The binder covered a methionine-rich surface of a DUF1579 domain-containing protein from Planctomycetota, made up mainly of two neighbouring loops and the strand residues flanking one of them. The structures and outcomes described here were computed, not measured, and experiments might show different effects on binding.

Target sequence: MLTRRLIALTAVLTLAAPLAGWAYYQQEKDKPSESPEQPSAAQMAEMMAKAAKFTQPSDHHKVLERFIGKWTHESRMFMGGQATPPEKGSAESKWMMDGRWMQSQTKGTMMGMPMQGFLVMGYDNFKMSYVGTFISSIDTAMLRFEGDLDPSGNVLILYGTLDEYLTGEHDKMVKYVWRFEGDDKIIFEIRDLPIGEKNTKVMEIVSTRVK

Starting binder, a 63-residue minibinder: MLTIDEIIDFARKVAKSTDNPGILEQLHIFLSFKLSERPGLTDEEKKKLTDFATELTEIGKSK

Computed backbone of the complex, before any changes:
Amino acid sequence: MLTRRLIALTAVLTLAAPLAGWAYYQQEKDKPSESPEQPSAAQMAEMMAKAAKFTQPSDHHKVLERFIGKWTHESRMFMGGQATPPEKGSAESKWMMDGRWMQSQTKGTMMGMPMQGFLVMGYDNFKMSYVGTFISSIDTAMLRFEGDLDPSGNVLILYGTLDEYLTGEHDKMVKYVWRFEGDDKIIFEIRDLPIGEKNTKVMEIVSTRVK
Amino acid sequence: MLTIDEIIDFARKVAKSTDNPGILEQLHIFLSFKLSERPGLTDEEKKKLTDFATELTEIGKSK
Repeated sequence: MLTRRLIALTAVLTLAAPLAGWAYYQQEKDKPSESPEQPSAAQMAEMMAKAAKFTQPSDHHKVLERFIGKWTHESRMFMGGQATPPEKGSAESKWMMDGRWMQSQTKGTMMGMPMQGFLVMGYDNFKMSYVGTFISSIDTAMLRFEGDLDPSGNVLILYGTLDEYLTGEHDKMVKYVWRFEGDDKIIFEIRDLPIGEKNTKVMEIVSTRVK
Repeated sequence: MLTIDEIIDFARKVAKSTDNPGILEQLHIFLSFKLSERPGLTDEEKKKLTDFATELTEIGKSK
């Protein structure tokens, strides 16, 4: 009898601090405003609704569902007008942090080198843009990119910089393009900014969903 | 995974098809520094890479 009451009281006290904070907030929110300097209950609700627009996933996050699942892929590198033979790999993409971030783990080879990669992508409701990073086992660079979905809703076009660590070049601009072809195919391209303002394809990855 | 011979064949095609010294430099850096990290390279494969890096330098001089 006493042991059950003590356990129940302990559980109540463990949970009571968050509930007490909520109860205090509700009490303050429900009081009528007696000063023009104090927010009304309606003003507090409006501020909370504005905050939710930035903190909650939006319809823009739903676009990233198109990445979710398991994929096989073939990749090619392009250099001097030549393409490598295709190199095979795989990826798995999952939601994390309650639908705010898409993560993708990849493995395969690149130019005959084993490669593991980790992609994170989201939508920043403050910036109103897609954002992402990529890290890999091939070096210590972090790729950063930001951009938009095209008007068709089927092409993500993100821009970022790349450092050429062996040559000392910094902040080289590149374009990252994901083209969704139905639900089961994604064509990804990296395009360098060429000398004389022509874009050149640097890499292509064609991904096919695993059923 | 691409074999060392396949990588060298690709790199030779690139080197012969371009006059861009930046591309030739990128090939040389890749062969000399990144590809050397590939696990399981034999002594023969390492020698092929070293010999090709010399060939690549000579191709660059001929441009």

One target loop ran from M79 to P85, between strand residues F78 and E87, and the other carried T109 and M111 to P114. The binder met them with its N-terminus, helices 1 and 2, and the loop after helix 2. Each variant was built on the baseline, the best design up to that point.

## Variant 1: R38Q

With R38Q, the binder's predicted hold on the target was looser. In the loop after helix 2, R38 had packed against target M113 and hydrogen-bonded to the backbone of target G112. The shorter, neutral glutamine kept the packing but lost the bond, which may have contributed to the decline. The starting design remained the baseline.

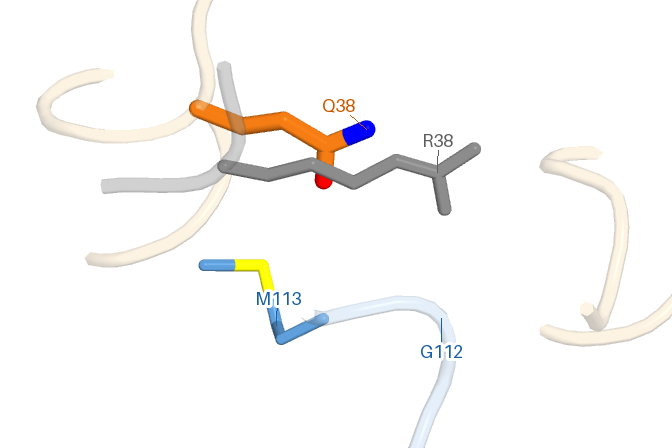
R38Q beside target G112 and M113, with the old side chain in gray, the new one in orange and target residues in blue. The close-ups each come from a single predicted structure, whose polar contacts are dashed; the text follows the consensus of the predictions, so the two can differ.

## Variant 2: F30Y and K34I

The F30Y and K34I variant, modelled with the target, was seemingly a stronger binder. Both positions lay in helix 2. F30 had rested on target M111 and M113, whereas Y30 packed against M77, M111 and L166 and hydrogen-bonded to the M111 backbone, a bond that its added hydroxyl made possible.

K34 had bonded to the backbone of target I138 and touched Y165. I34 lay instead against G112 and M113, a sensible setting for a hydrophobic side chain. Neither replacement could be credited alone, and both entered the baseline.

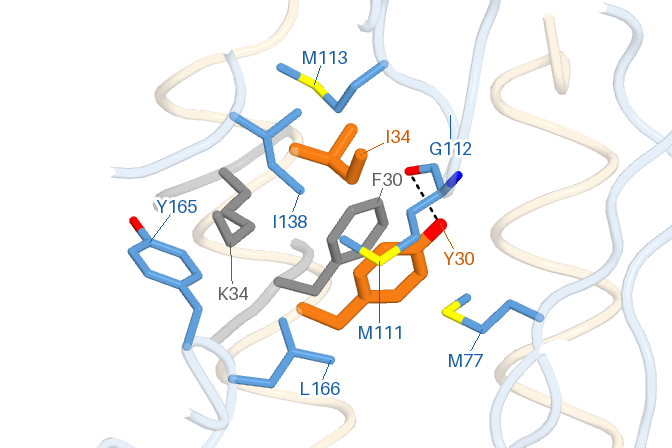
F30Y and K34I with target M77, M111, G112, M113, I138, Y165 and L166.

## Variant 3: M1F and F10A

The model indicated that M1F with F10A greatly weakened the interface. It found no reliable placement for the binder, so there were no new contacts to read. In the baseline, the N-terminal M1 had lain against target T109, G112, M113 and P114, while F10 in helix 1 covered M77, M79, Q82, A83 and T84. Removing that broad ring was a plausible cause, though the stiffer residue at position 1 could have contributed. Both replacements were dropped.

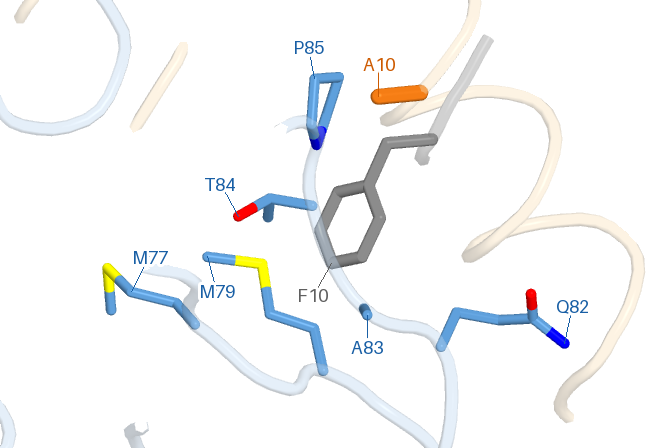
F10A with target M77, M79, Q82, A83, T84 and P85.

## Variant 4: L2E and F33R

L2E and F33R were evaluated together and hurt predicted binding severely. Near the N-terminus, L2 had packed against target T84, P85, E87 and G112, with its backbone bonded to E87. F33 in helix 2 had touched target M113 and Y165.

The binder now adopted a different pose, with E2 forming a salt bridge to target K175 and touching P194, and R33 resting on I195. Charging two hydrophobic contact residues probably made the original site less favorable, especially with a glutamate so near target E87. The baseline was kept.

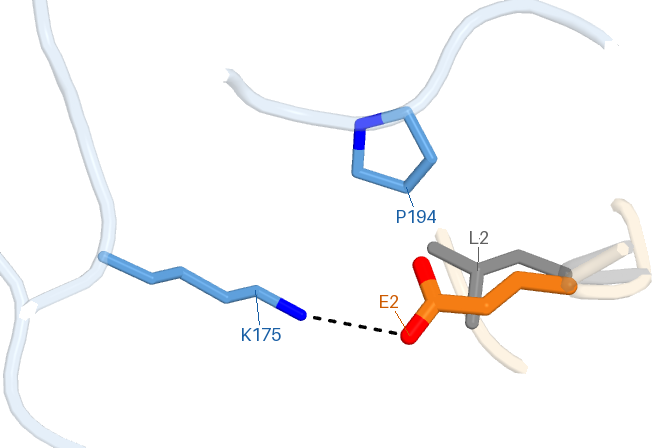
L2E with target K175 and P194, with the old binder laid onto the new pose.

## Variant 5: F10W

The F10W variant was expected to bind more strongly than the baseline. Like the phenylalanine, W10 packed against target M77, M79, Q82 and T84. It lost contact with A83 but added a hydrogen bond to the Q82 backbone. Tryptophan offers a broad face and a ring NH, so it probably suited a loop presenting both nonpolar surface and exposed backbone. Elsewhere, binder Q26 reached target M79 and binder K13 left Q82. F10W was carried forward.

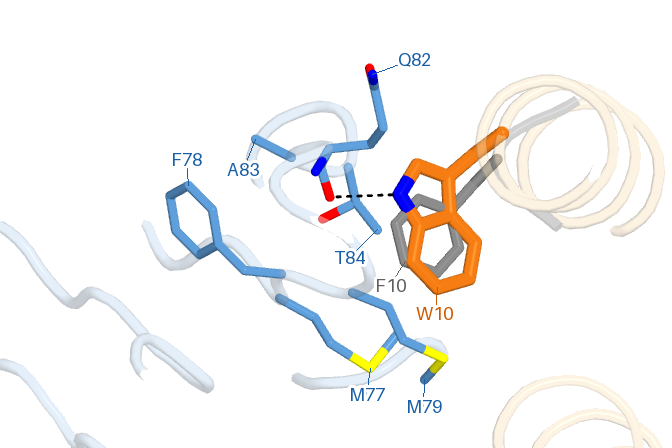
F10W with target M77, F78, M79, Q82, A83 and T84.

## Variant 6: Y30M and E37R

The replacements were Y30M and E37R, and the computed grip on the target loosened. Y30 had packed against target M77 and M111 and bonded to the M111 backbone, but M30 kept only the M111 packing. Later in helix 2, E37 had grazed target M113, and R37 only grazed M113, S137 and I138. Losing the tyrosine's ring and hydroxyl seemed the likelier cause, although the charge reversal was not tested separately. Neither was retained.

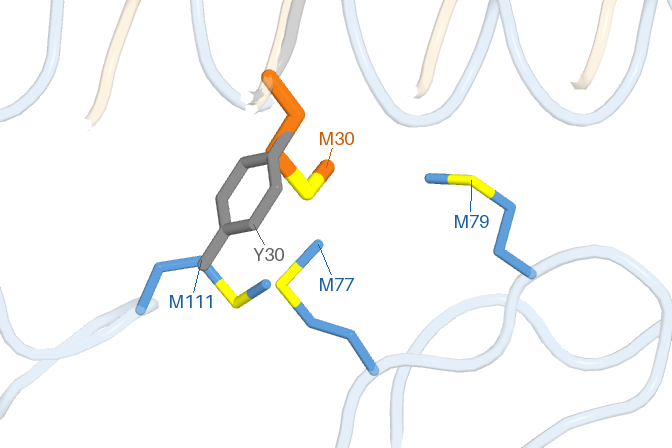
Y30M with target M77, M79 and M111, with the old binder laid onto the new pose.

## Variant 7: L27D

In the modelled complex, L27D appeared to be a much weaker binder. L27 in helix 2 had packed against target M79, which the aspartate scarcely reached. A short, charged side chain is a poor partner for methionine and is costly to shield from water, which probably explained the loss. New contacts from binder W10 to target A83 and from binder S17 to target Q82 did not compensate, and L27 stayed.

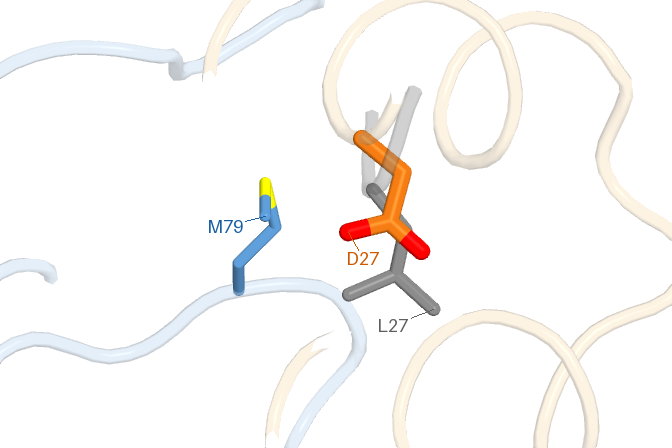
L27D beside target M79.

## Variant 8: V14A and I23D

According to the model, V14A with I23D strengthened the interface. A14 in helix 1 touched target M79 and Q82, as the valine had, and D23 in helix 2 kept the isoleucine's contact with M79. Elsewhere, binder E6, W10 and K13 gained packing against target P85, A83 and Q82 respectively, while binder Q26 left M79.

The smaller alanine may have let helix 1 settle closer to the loop, but the contacts did not reveal which replacement mattered. Both joined the baseline.

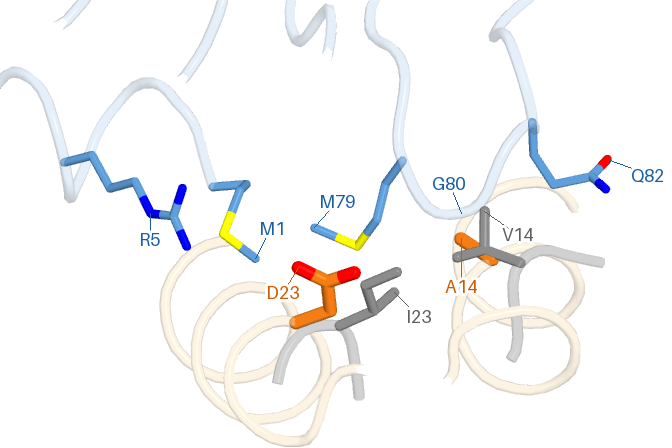
V14A and I23D with target M1, R5, M79, G80 and Q82.

## Variant 9: A14S and D23G

On evaluation, A14S with D23G did considerable harm to predicted binding. S14 traded the alanine's packing for hydrogen bonds to the backbone of target M79, G81 and Q82. G23 lost the aspartate's contact with M79 and only brushed G80. Binder L2 also lost its packing on target T84 and G112 and its bond to E87.

The new hydrogen bonds may not have repaid the lost packing, and glycine may have destabilized helix 2. The pair was discarded.

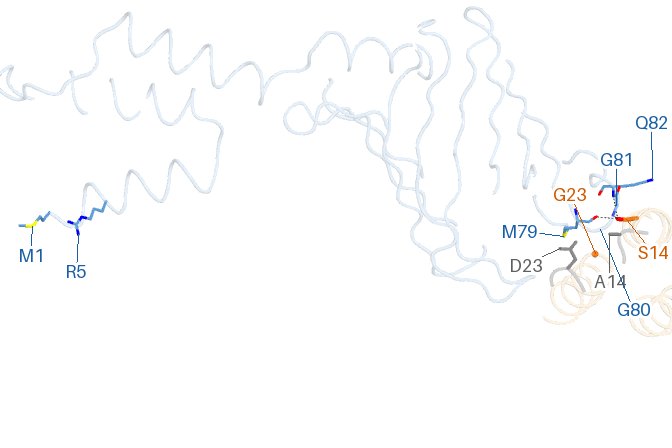
A14S and D23G with target M1, R5, M79, G80, G81 and Q82.

## Variant 10: R38H

R38H was predicted to bind more weakly than the baseline. Histidine preserved both the hydrogen bond to the target G112 backbone and the packing on M113, so that bond alone could not explain the preference for arginine. Binder M1 lost target M113 and P114, and binder L2 lost G112. Arginine's length or charge may have mattered, since glutamine had also fallen short. R38 was retained.

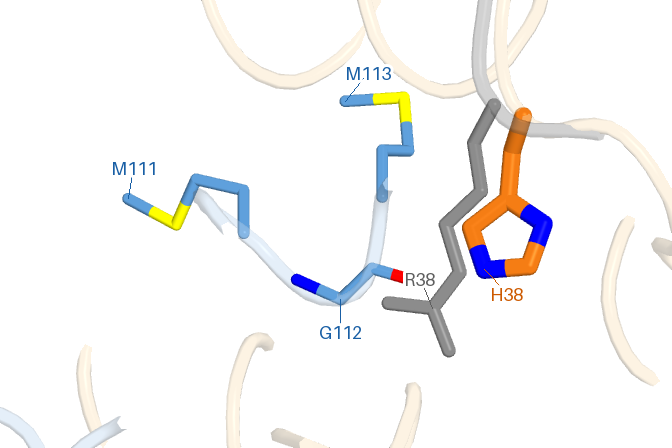
R38H with target M111, G112 and M113.

## Variant 11: E6Y and R38S

With E6Y and R38S in place, the predicted hold became far looser. E6 in helix 1 had packed against target P85, and R38 had engaged G112 and M113. The model produced no dependable pose for the variant. Losing arginine fitted the earlier results at position 38, but the bulky tyrosine's share remained unknown. The baseline stood.

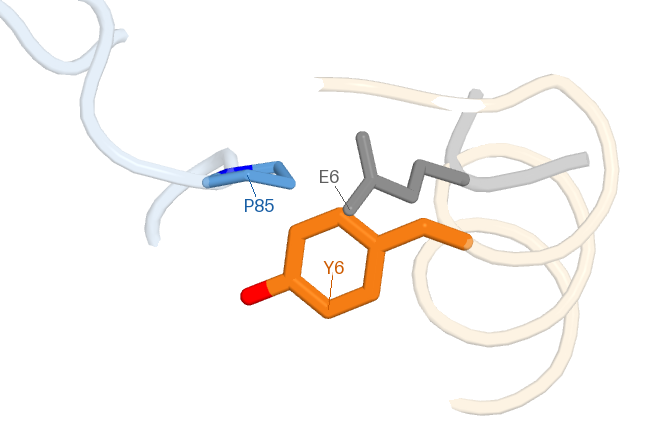
E6Y beside target P85.

## Variant 12: M1Y and I34A

Modelled with the target, the M1Y and I34A variant looked like a far weaker binder. Y1 kept only target T109 from the methionine's contacts, giving up G112, M113 and P114. A34 made no consistent contact where the isoleucine had covered G112 and M113. The pose shifted, and binder L2 lost its bond to target E87. Both replacements withdrew packing from the same target loop, which probably loosened that side of the interface. Neither was kept.

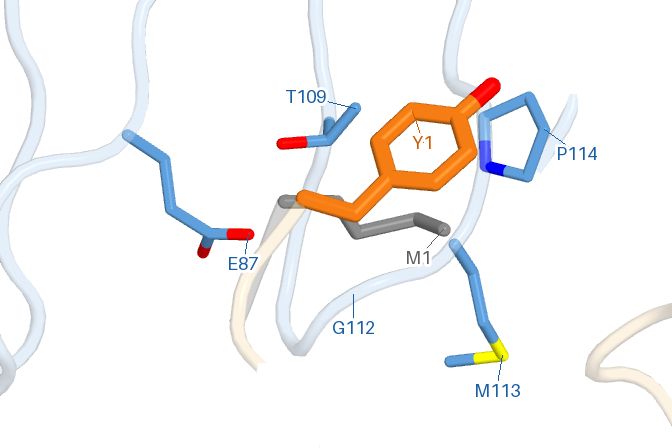
M1Y with target E87, T109, G112, M113 and P114.

## Variant 13: Q26R and R38D

The model suggested that Q26R with R38D weakened the interface sharply. Q26 in helix 2 had only skimmed target M79. R26 packed against M79 and T167 and formed salt bridges with E164 and E169, but also came near the like-charged K172. D38 still touched target M113 but lost the bond to G112, as expected of a side chain that normally cannot donate to a backbone carbonyl. Any benefit from the salt bridges was apparently outweighed, and the pair was dropped.

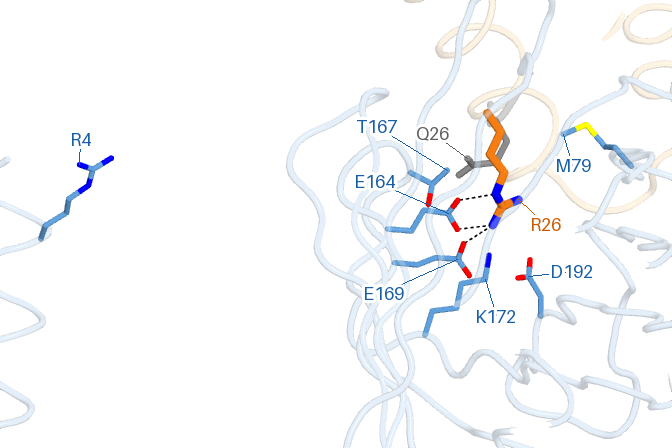
Q26R with target R4, M79, E164, T167, E169, K172 and D192.

## Variant 14: K13Y

When K13Y was evaluated, it reduced predicted binding. Both lysine and tyrosine packed against target Q82 from helix 1, but the pose shifted. Binder W10 gained contact with target P85 and a bond to the A83 backbone, while binder L2 lost T84, G112 and its bond to E87. The rigid ring may have nudged the binder at the expense of its N-terminal contacts. K13 stayed.

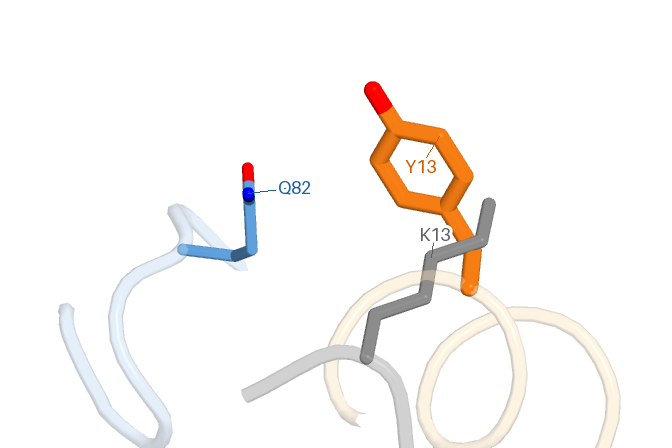
K13Y beside target Q82.

## Variant 15: D23N and E37F

The D23N and E37F variant was expected to bind less well than the baseline. N23 touched target M79 as the aspartate had, and F37 was as marginal against M113 as the glutamate. Binder L2, I7 and W10 gained contact with target M111, while binder M1 lost M113 and P114. Each replacement removed a negative charge, but the local contacts offered no clear explanation. Neither was adopted.

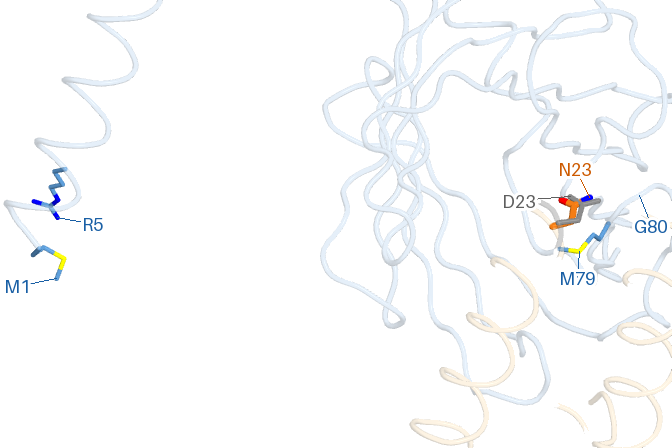
D23N with target M1, R5, M79 and G80.

## Variant 16: W10V

The replacement was W10V, and the computed hold on the target was much looser. Valine still touched target M79, Q82 and T84, but lost M77, F78, A83 and the bond to the Q82 backbone. Binder S17 also lost its bond to target G80, and binder D23 left M79. Hydrophobicity alone was apparently insufficient without a large ring to span the loop. W10 was kept.

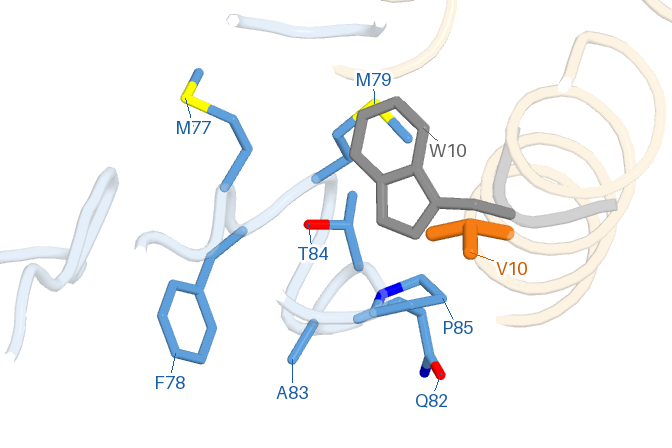
W10V with target M77, F78, M79, Q82, A83, T84 and P85.

## What the predictions favored

The best design was variant 8, carrying F10W, V14A, I23D, F30Y and K34I. Its predicted binding was far better than that of the starting design, and its modelled interface was well defined.

Final binder: MLTIDEIIDWARKAAKSTDNPGDLEQLHIYLSFILSERPGLTDEEKKKLTDFATELTEIGKSK

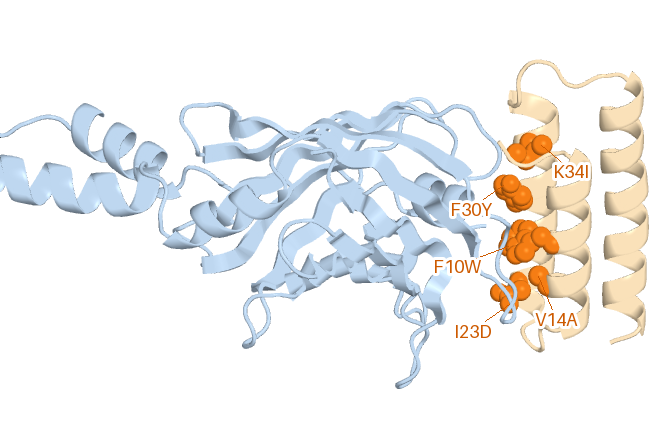
The whole final complex, with the target in pale blue, the binder in pale orange and side chains that differ from the start as orange spheres.

Along the target's M77 to T84 stretch, the predictions favored a large aromatic at binder position 10, ideally tryptophan with its bond to the Q82 backbone. They also favored leucine at 27 against target M79 and lysine over tyrosine at 13. Alanine at 14 and aspartate at 23 were supported as a pair.

At the target's M111 to P114 loop, they favored binder Y30 bonding to the backbone, hydrophobic F33 and I34, and arginine at 38, with M1 and L2 packing alongside. Apart from R38, the evidence for these came from paired replacements.

The changes to avoid were shrinking position 10, putting charge at 27 or at 2 and 33 together, and replacing R38. Extra hydrogen bonds or salt bridges did not rescue variants that gave up established contacts. Overall, the predictions favored close nonpolar packing on the target's methionines, reinforced by hydrogen bonds to the exposed backbone of its loops.